Researcher: The site is a helical surface where charged side chains sit beside exposed hydrophobic ones, so a binder has to cover the greasy part without stranding a charge. The target is a Bacillota anti-sigma F factor antagonist, and the binder is a nanobody.

Target: MWLEKKGEALIVRLEGELDHHYASKIKDGIDGAIMVGDVRKIIFDFSRVVFMDSSGIGTIIGRYKLMQAVGGSVCAFGMSKRLNKIIAMSGILKIITIYKTEQEATGGCG

Starting nanobody: QVQLVESGGGLVQAEGSLRLSCLVSGDIIFDGIAGWYRQAPGKQREFVARITSSGRTDYADSVRGRFTISKDNSKKTLYLQMGSLQPEDTAVYYCRLLADGDYWGQGTQVTVSS

This is the structural model for those sequences.
Amino acid sequence: MWLEKKGEALIVRLEGELDHHYASKIKDGIDGAIMVGDVRKIIFDFSRVVFMDSSGIGTIIGRYKLMQAVGGSVCAFGMSKRLNKIIAMSGILKIITIYKTEQEATGGCG
Amino acid sequence: QVQLVESGGGLVQAEGSLRLSCLVSGDIIFDGIAGWYRQAPGKQREFVARITSSGRTDYADSVRGRFTISKDNSKKTLYLQMGSLQPEDTAVYYCRLLADGDYWGQGTQVTVSS
Repeated sequence: MWLEKKGEALIVRLEGELDHHYASKIKDGIDGAIMVGDVRKIIFDFSRVVFMDSSGIGTIIGRYKLMQAVGGSVCAFGMSKRLNKIIAMSGILKIITIYKTEQEATGGCG
Repeated sequence: QVQLVESGGGLVQAEGSLRLSCLVSGDIIFDGIAGWYRQAPGKQREFVARITSSGRTDYADSVRGRFTISKDNSKKTLYLQMGSLQPEDTAVYYCRLLADGDYWGQGTQVTVSS
């Protein structure tokens, strides 16, 4: 996992499988960045993610709710066909937009 | 319903100490960013201290080294240990939890006499 701050956007670069342990690290990293910075957008990079379980899904939804509470936005980009089925079943598409590219996400996210 | 209730405020002499508590009630896990803010008469509410669910802390420069934020997840309680209190610390102190919503307590008065 890598965090990159670009202005008020926090890019969260993910890879592999978002299980319980990885989800905990994602939450810690995001909350730490929000605490010390002026974060108004969270943009998840799913381009190297191959799977996520309920813990991974819950972390994304939980950070969406946190950002909504302060008037911020959450988006994503780079979804694979494999991940697309998981995301569609999770209900995440009802709350966040997933773009094809990072450029589209940074330009279009909230 | 989520409610935050502060306690431990009161009147204290300069250089004294107080411990504030914030009890979080309701069906919520202590997950997110919790903190303390204060508002003196005629001033805007200002940040004092905050803590993440993992235990990372941050403090306003005016209180760094004198105040310590902590939490007890089993008791759903956030604490602020205030030492070396000065008259300028006189304010209403508010507890905040940012999680699935943005929750605030009603405040507790801290008065530091010279």

What holds them together?

Modeller: The structures are computed, and each verdict on binding is a prediction from a modelled interface, with nothing measured. Numbering is sequential along each chain, without an antibody scheme. The binder's I33, R50, T52 and D58 gather around target M35, and its L98 lies against target L66 and V70. Binder D31 and R56 form salt bridges with target K27 and D28, respectively.

Researcher: Take A99N in CDR3, where the alanine grazes target K65 and L66.

Modeller: Predicted binding is much weaker, and the mutant has no reliable placement. There may be little room for more than a methyl group here.

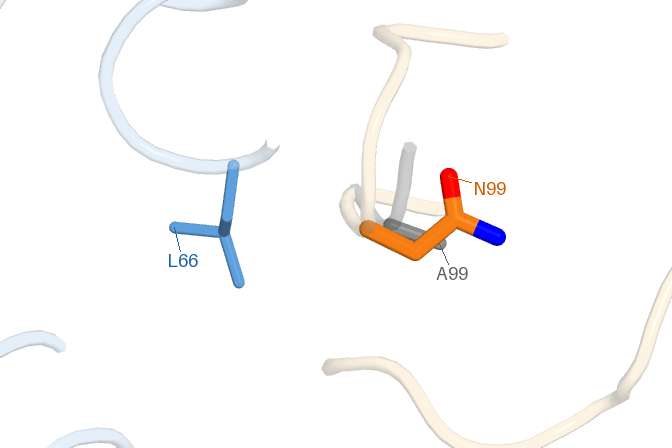
A99N is overlaid on the earlier pose beside target L66, with the old side chain gray, the new one orange and the target blue. These views use one predicted model apiece and draw its polar contacts as dashes; the text counts only contacts that most of the models share.

Researcher: What about F30L/A34L in CDR1? Neither original residue touches the target consistently.

Modeller: The pair underperforms in silico. The leucines make no consistent contact either, so the interface offers no explanation.

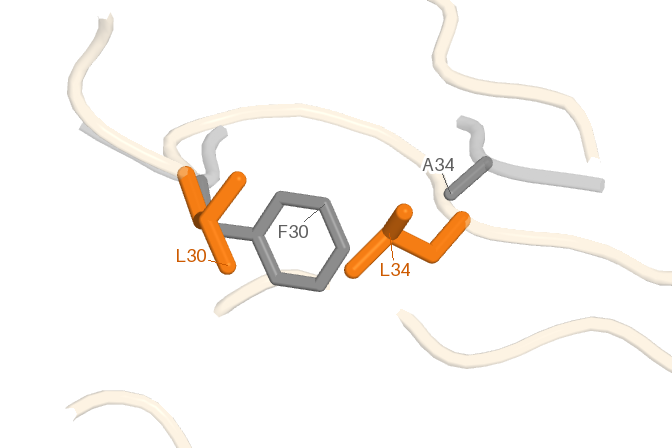
F30L/A34L is shown with no target residue near enough to draw.

Researcher: And S54D/A99L? In CDR2, S54 hydrogen-bonds to target D28, while A99 skims target K65 and L66.

Modeller: It is heavily disfavored by the calculation, with no dependable pose. An aspartate could repel target D28, and leucine could crowd position 99 as asparagine may have. Either might be responsible.

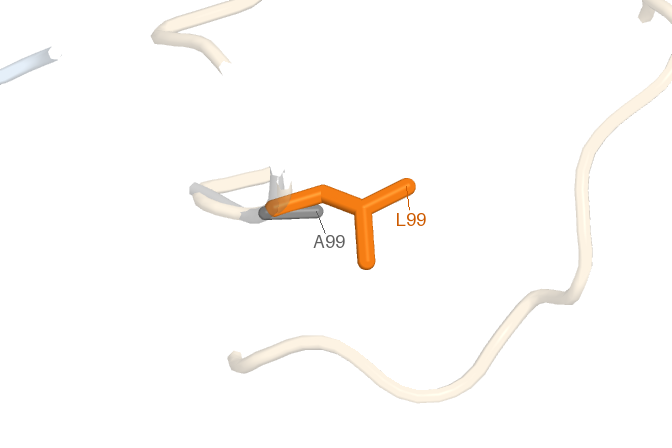
A99L is overlaid on the earlier pose, with no target residue within drawing range.

Researcher: Consider A34V/R50S. A34 has no lasting contact, whereas R50 in CDR2 lies against target M35 and hydrogen-bonds to its backbone.

Modeller: This mutant is superior by the score and becomes the incumbent. S50 still meets target M35, and V34 brushes it. In the framework, Y37 takes over the backbone hydrogen bond and F47 reaches target M35 and V36. The salt bridge to target K27 goes, as do the contacts of I33 with target I34 and T52 with target M35. Removing the long arginine plausibly lets the framework approach, though neither edit is isolated.

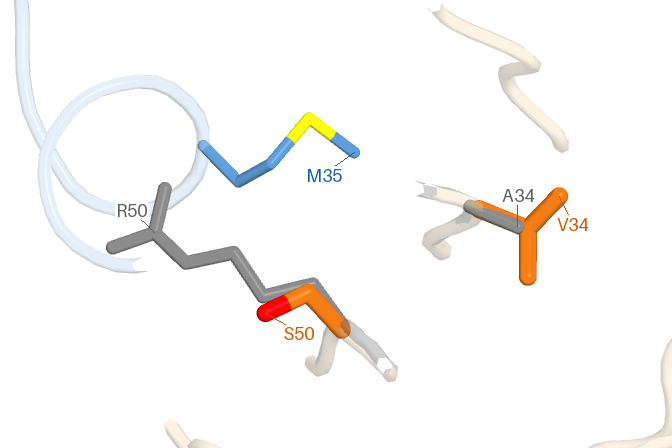
A34V/R50S appears beside target M35, with the old binder laid onto the new pose.

Researcher: How does G35A fare? That CDR1 glycine only just reaches target M35.

Modeller: The modelled interaction gets weaker. Alanine makes the same faint contact, so the contacts don't show why. Space may be tight.

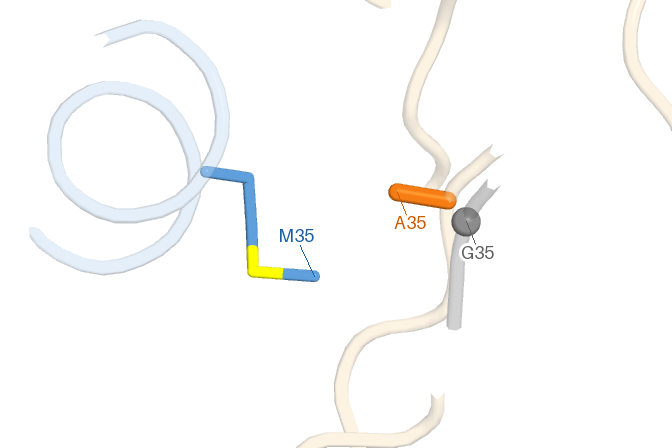
G35A is shown next to target M35.

Researcher: What happens with D102Q in CDR3, where the aspartate rests against target V70?

Modeller: It is inferior by the score. Glutamine still meets V70, but binder D58 loses its contact with target V36. The extra length or missing charge may shift how the binder sits.

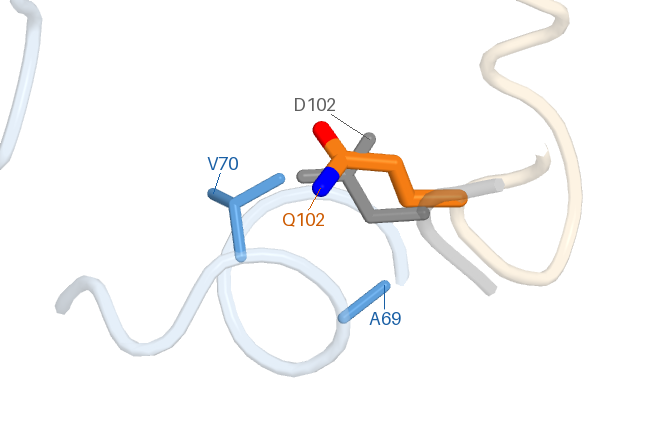
D102Q is shown with target A69 and V70.

Researcher: Take I33L/V34F. I33 contacts target D31 and M35, and V34 grazes M35.

Modeller: Predicted binding is stronger, and this becomes the incumbent. L33 keeps both contacts and adds target L66, although binder S53 loses a hydrogen bond to target K27. F34 still only grazes M35. Leucine branches farther from the backbone, which may help it span the hydrophobic patch, but the credit belongs to the pair.

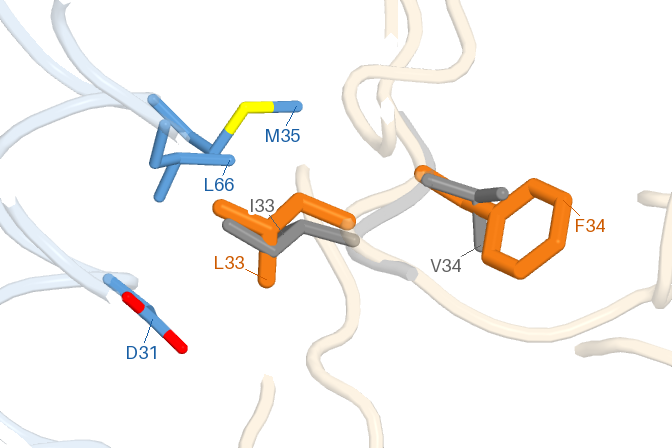
I33L/V34F is shown with target D31, M35 and L66.

Researcher: And L98M/D100M in CDR3? L98 now nestles against target M35, L66 and V70, while D100 skims target A69.

Modeller: It underperforms badly in silico. M98 keeps those partners and adds target I34, and M100 still skims A69. However, binder L33 loses target L66, and binder R96 loses target M35. A longer side chain at 98 may reach farther at its neighbours' expense.

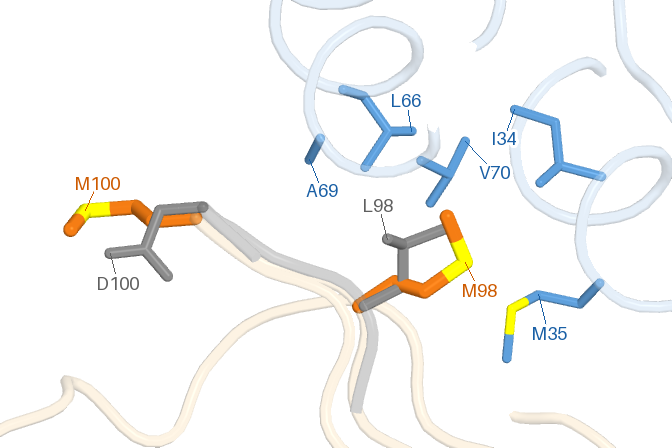
L98M/D100M is shown among target I34, M35, L66, A69 and V70.

Researcher: What of D58N/L98Q? D58 in CDR2 leans on target V36, and L98 on target M35, L66 and V70.

Modeller: The modelled interaction gets far weaker. N58 merely brushes target G32 and V36, and Q98 retains only V70. Binder L33 gains target I34 and S53 regains its bond to target K27, without making up the loss. A polar amide probably suits the hydrophobic patch poorly, though D58N may contribute.

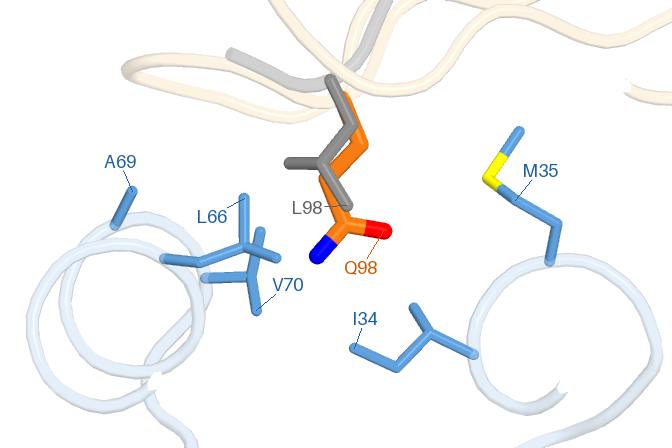
L98Q is shown among target I34, M35, L66, A69 and V70.

Researcher: Suppose two starting residues return, with L33I/S50R. L33 touches target D31, M35 and L66, and S50 touches M35.

Modeller: That is far inferior by the score. I33 meets target D31 and I34, and R50 reclaims the backbone bond to target M35. The salt bridge to target K27 returns, and binder T52 gains target D31 and M35, but the framework contacts of Y37 and F47 vanish. This supports the inference that arginine holds the framework away, even if L33I shares the blame.

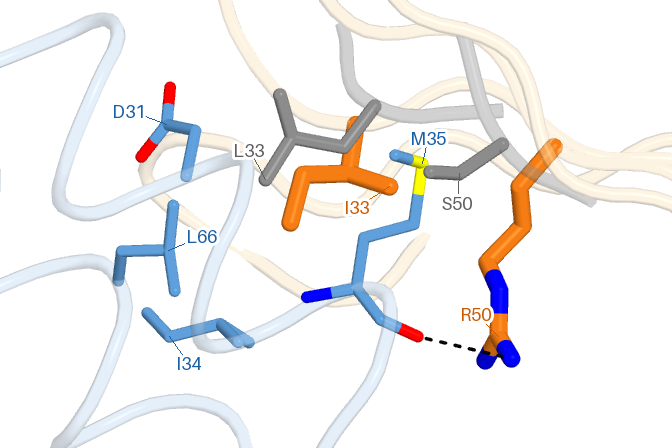
L33I/S50R is shown with target D31, I34, M35 and L66.

Researcher: How about G35R/D58G? Binder G35 grazes target M35, and D58 contacts target V36.

Modeller: Predicted binding is far weaker, and no trustworthy pose emerges. Arginine probably cannot fit where even alanine is disfavored, and glycine at 58 removes the side chain that met V36.

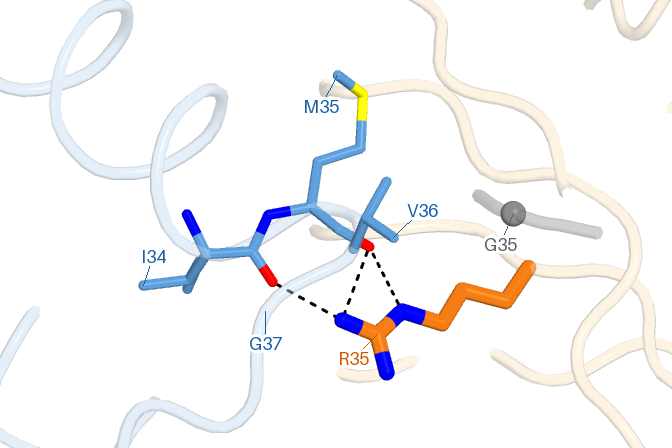
G35R is shown near target I34, M35, V36 and G37.

Researcher: Consider L33D/R96M. L33 lies against target D31, M35 and L66, and R96 in CDR3 against M35.

Modeller: The calculation strongly disfavors it and cannot place it with confidence. Aspartate would put a negative charge beside target D31 and against hydrophobic side chains, a likely penalty. The effect of R96M can't be separated out.

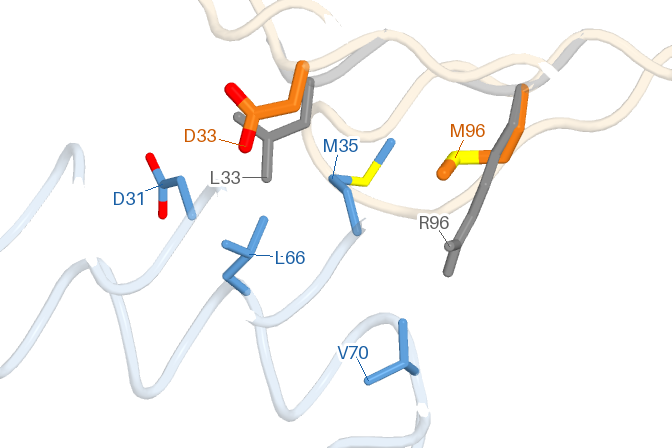
L33D/R96M is overlaid on the earlier pose with target D31, M35, L66 and V70.

Researcher: And L98F/D102I? Both original residues touch target V70, and L98 also meets target M35 and L66.

Modeller: This mutant underperforms by a wide margin in silico, and its pose is uncertain. Both replacements are hydrophobic, so greasiness alone seems insufficient. The ring or the branched isoleucine may be the wrong shape.

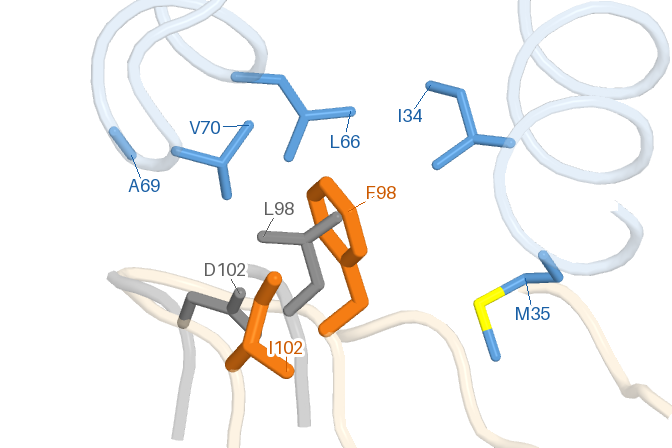
L98F/D102I is overlaid on the earlier pose with target I34, M35, L66, A69 and V70.

Researcher: What does D100Y do? The aspartate has just a glancing contact with target A69.

Modeller: It is about level with the incumbent by the score, so the incumbent stays. Tyrosine settles against target K65, while binder L33 and L98 both lose target L66. The gain and losses may cancel.

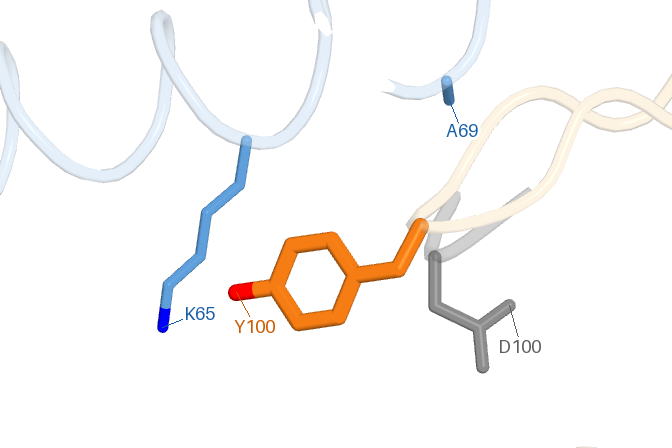
D100Y is shown with target K65 and A69.

Researcher: And D102Y, replacing the aspartate against target V70?

Modeller: The modelled interaction gets much weaker, with no credible pose. As glutamine is also disfavored, this position may need a short side chain, a negative charge, or both.

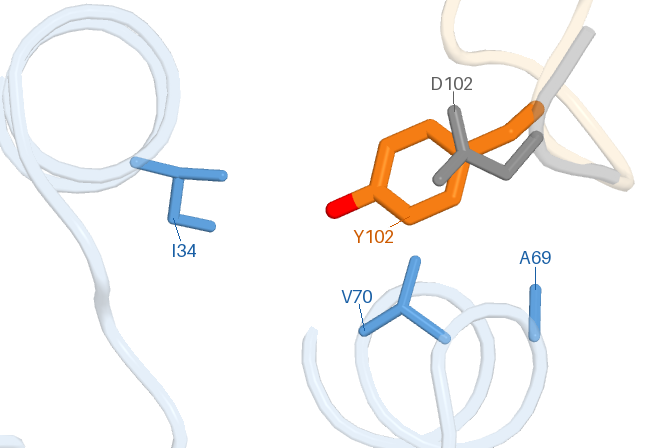
D102Y is overlaid on the earlier pose near target I34, A69 and V70.

Researcher: Take T52I in CDR2. In the incumbent, the threonine hydrogen-bonds to target D28.

Modeller: It outperforms the incumbent in silico and replaces it. Isoleucine gives up the hydrogen bond and lies against target D28 and D31. Covering more of the helix surface may be worth more than an exposed hydrogen bond, particularly as binder S54 and R56 still bond to D28.

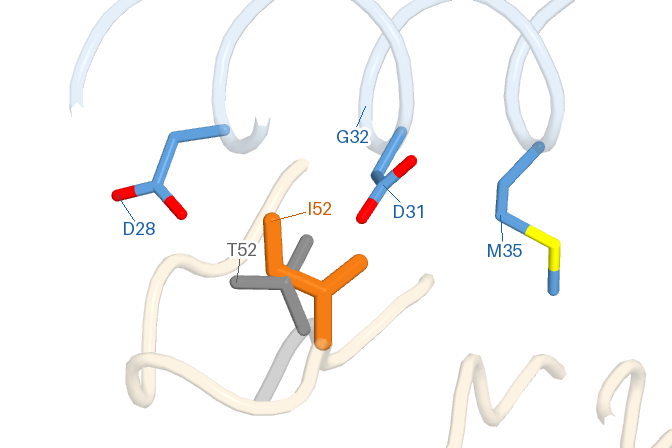
T52I is shown with target D28, D31, G32 and M35.

Researcher: Which design comes out best overall?

Modeller: That one, carrying I33L, A34F, R50S and T52I relative to the start. Its predicted binding is far stronger than the starting nanobody's, and its interface is modelled with confidence.

Final nanobody: QVQLVESGGGLVQAEGSLRLSCLVSGDIIFDGLFGWYRQAPGKQREFVASIISSGRTDYADSVRGRFTISKDNSKKTLYLQMGSLQPEDTAVYYCRLLADGDYWGQGTQVTVSS

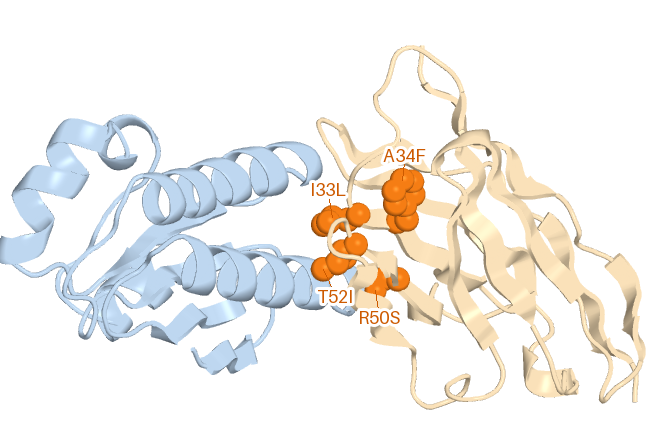
The whole final complex shows the target in pale blue, the binder in pale orange and the side chains changed from the start as orange spheres.

Researcher: So what does this target want from a binder?

Modeller: The predictions favor a close fit around target M35, V36, L66 and V70. On the binder, that means leucines at 33 and 98, and a small residue at 50 that appears to let Y37 bond to the backbone of M35 and F47 cover M35 and V36. They favor isoleucine at 52 against target D28 and D31, with S54 and R56 supplying hydrogen bonds to D28. Aspartate is worth keeping at 58 and 102, as are the small G35 and A99, whereas 100 tolerates tyrosine.

They disfavor larger side chains at binder positions 35, 99 and 102. On the evidence of paired edits, they also argue against arginine at 50, acids at 33 or 54 facing the target's aspartates, and a polar, longer or aromatic replacement for L98.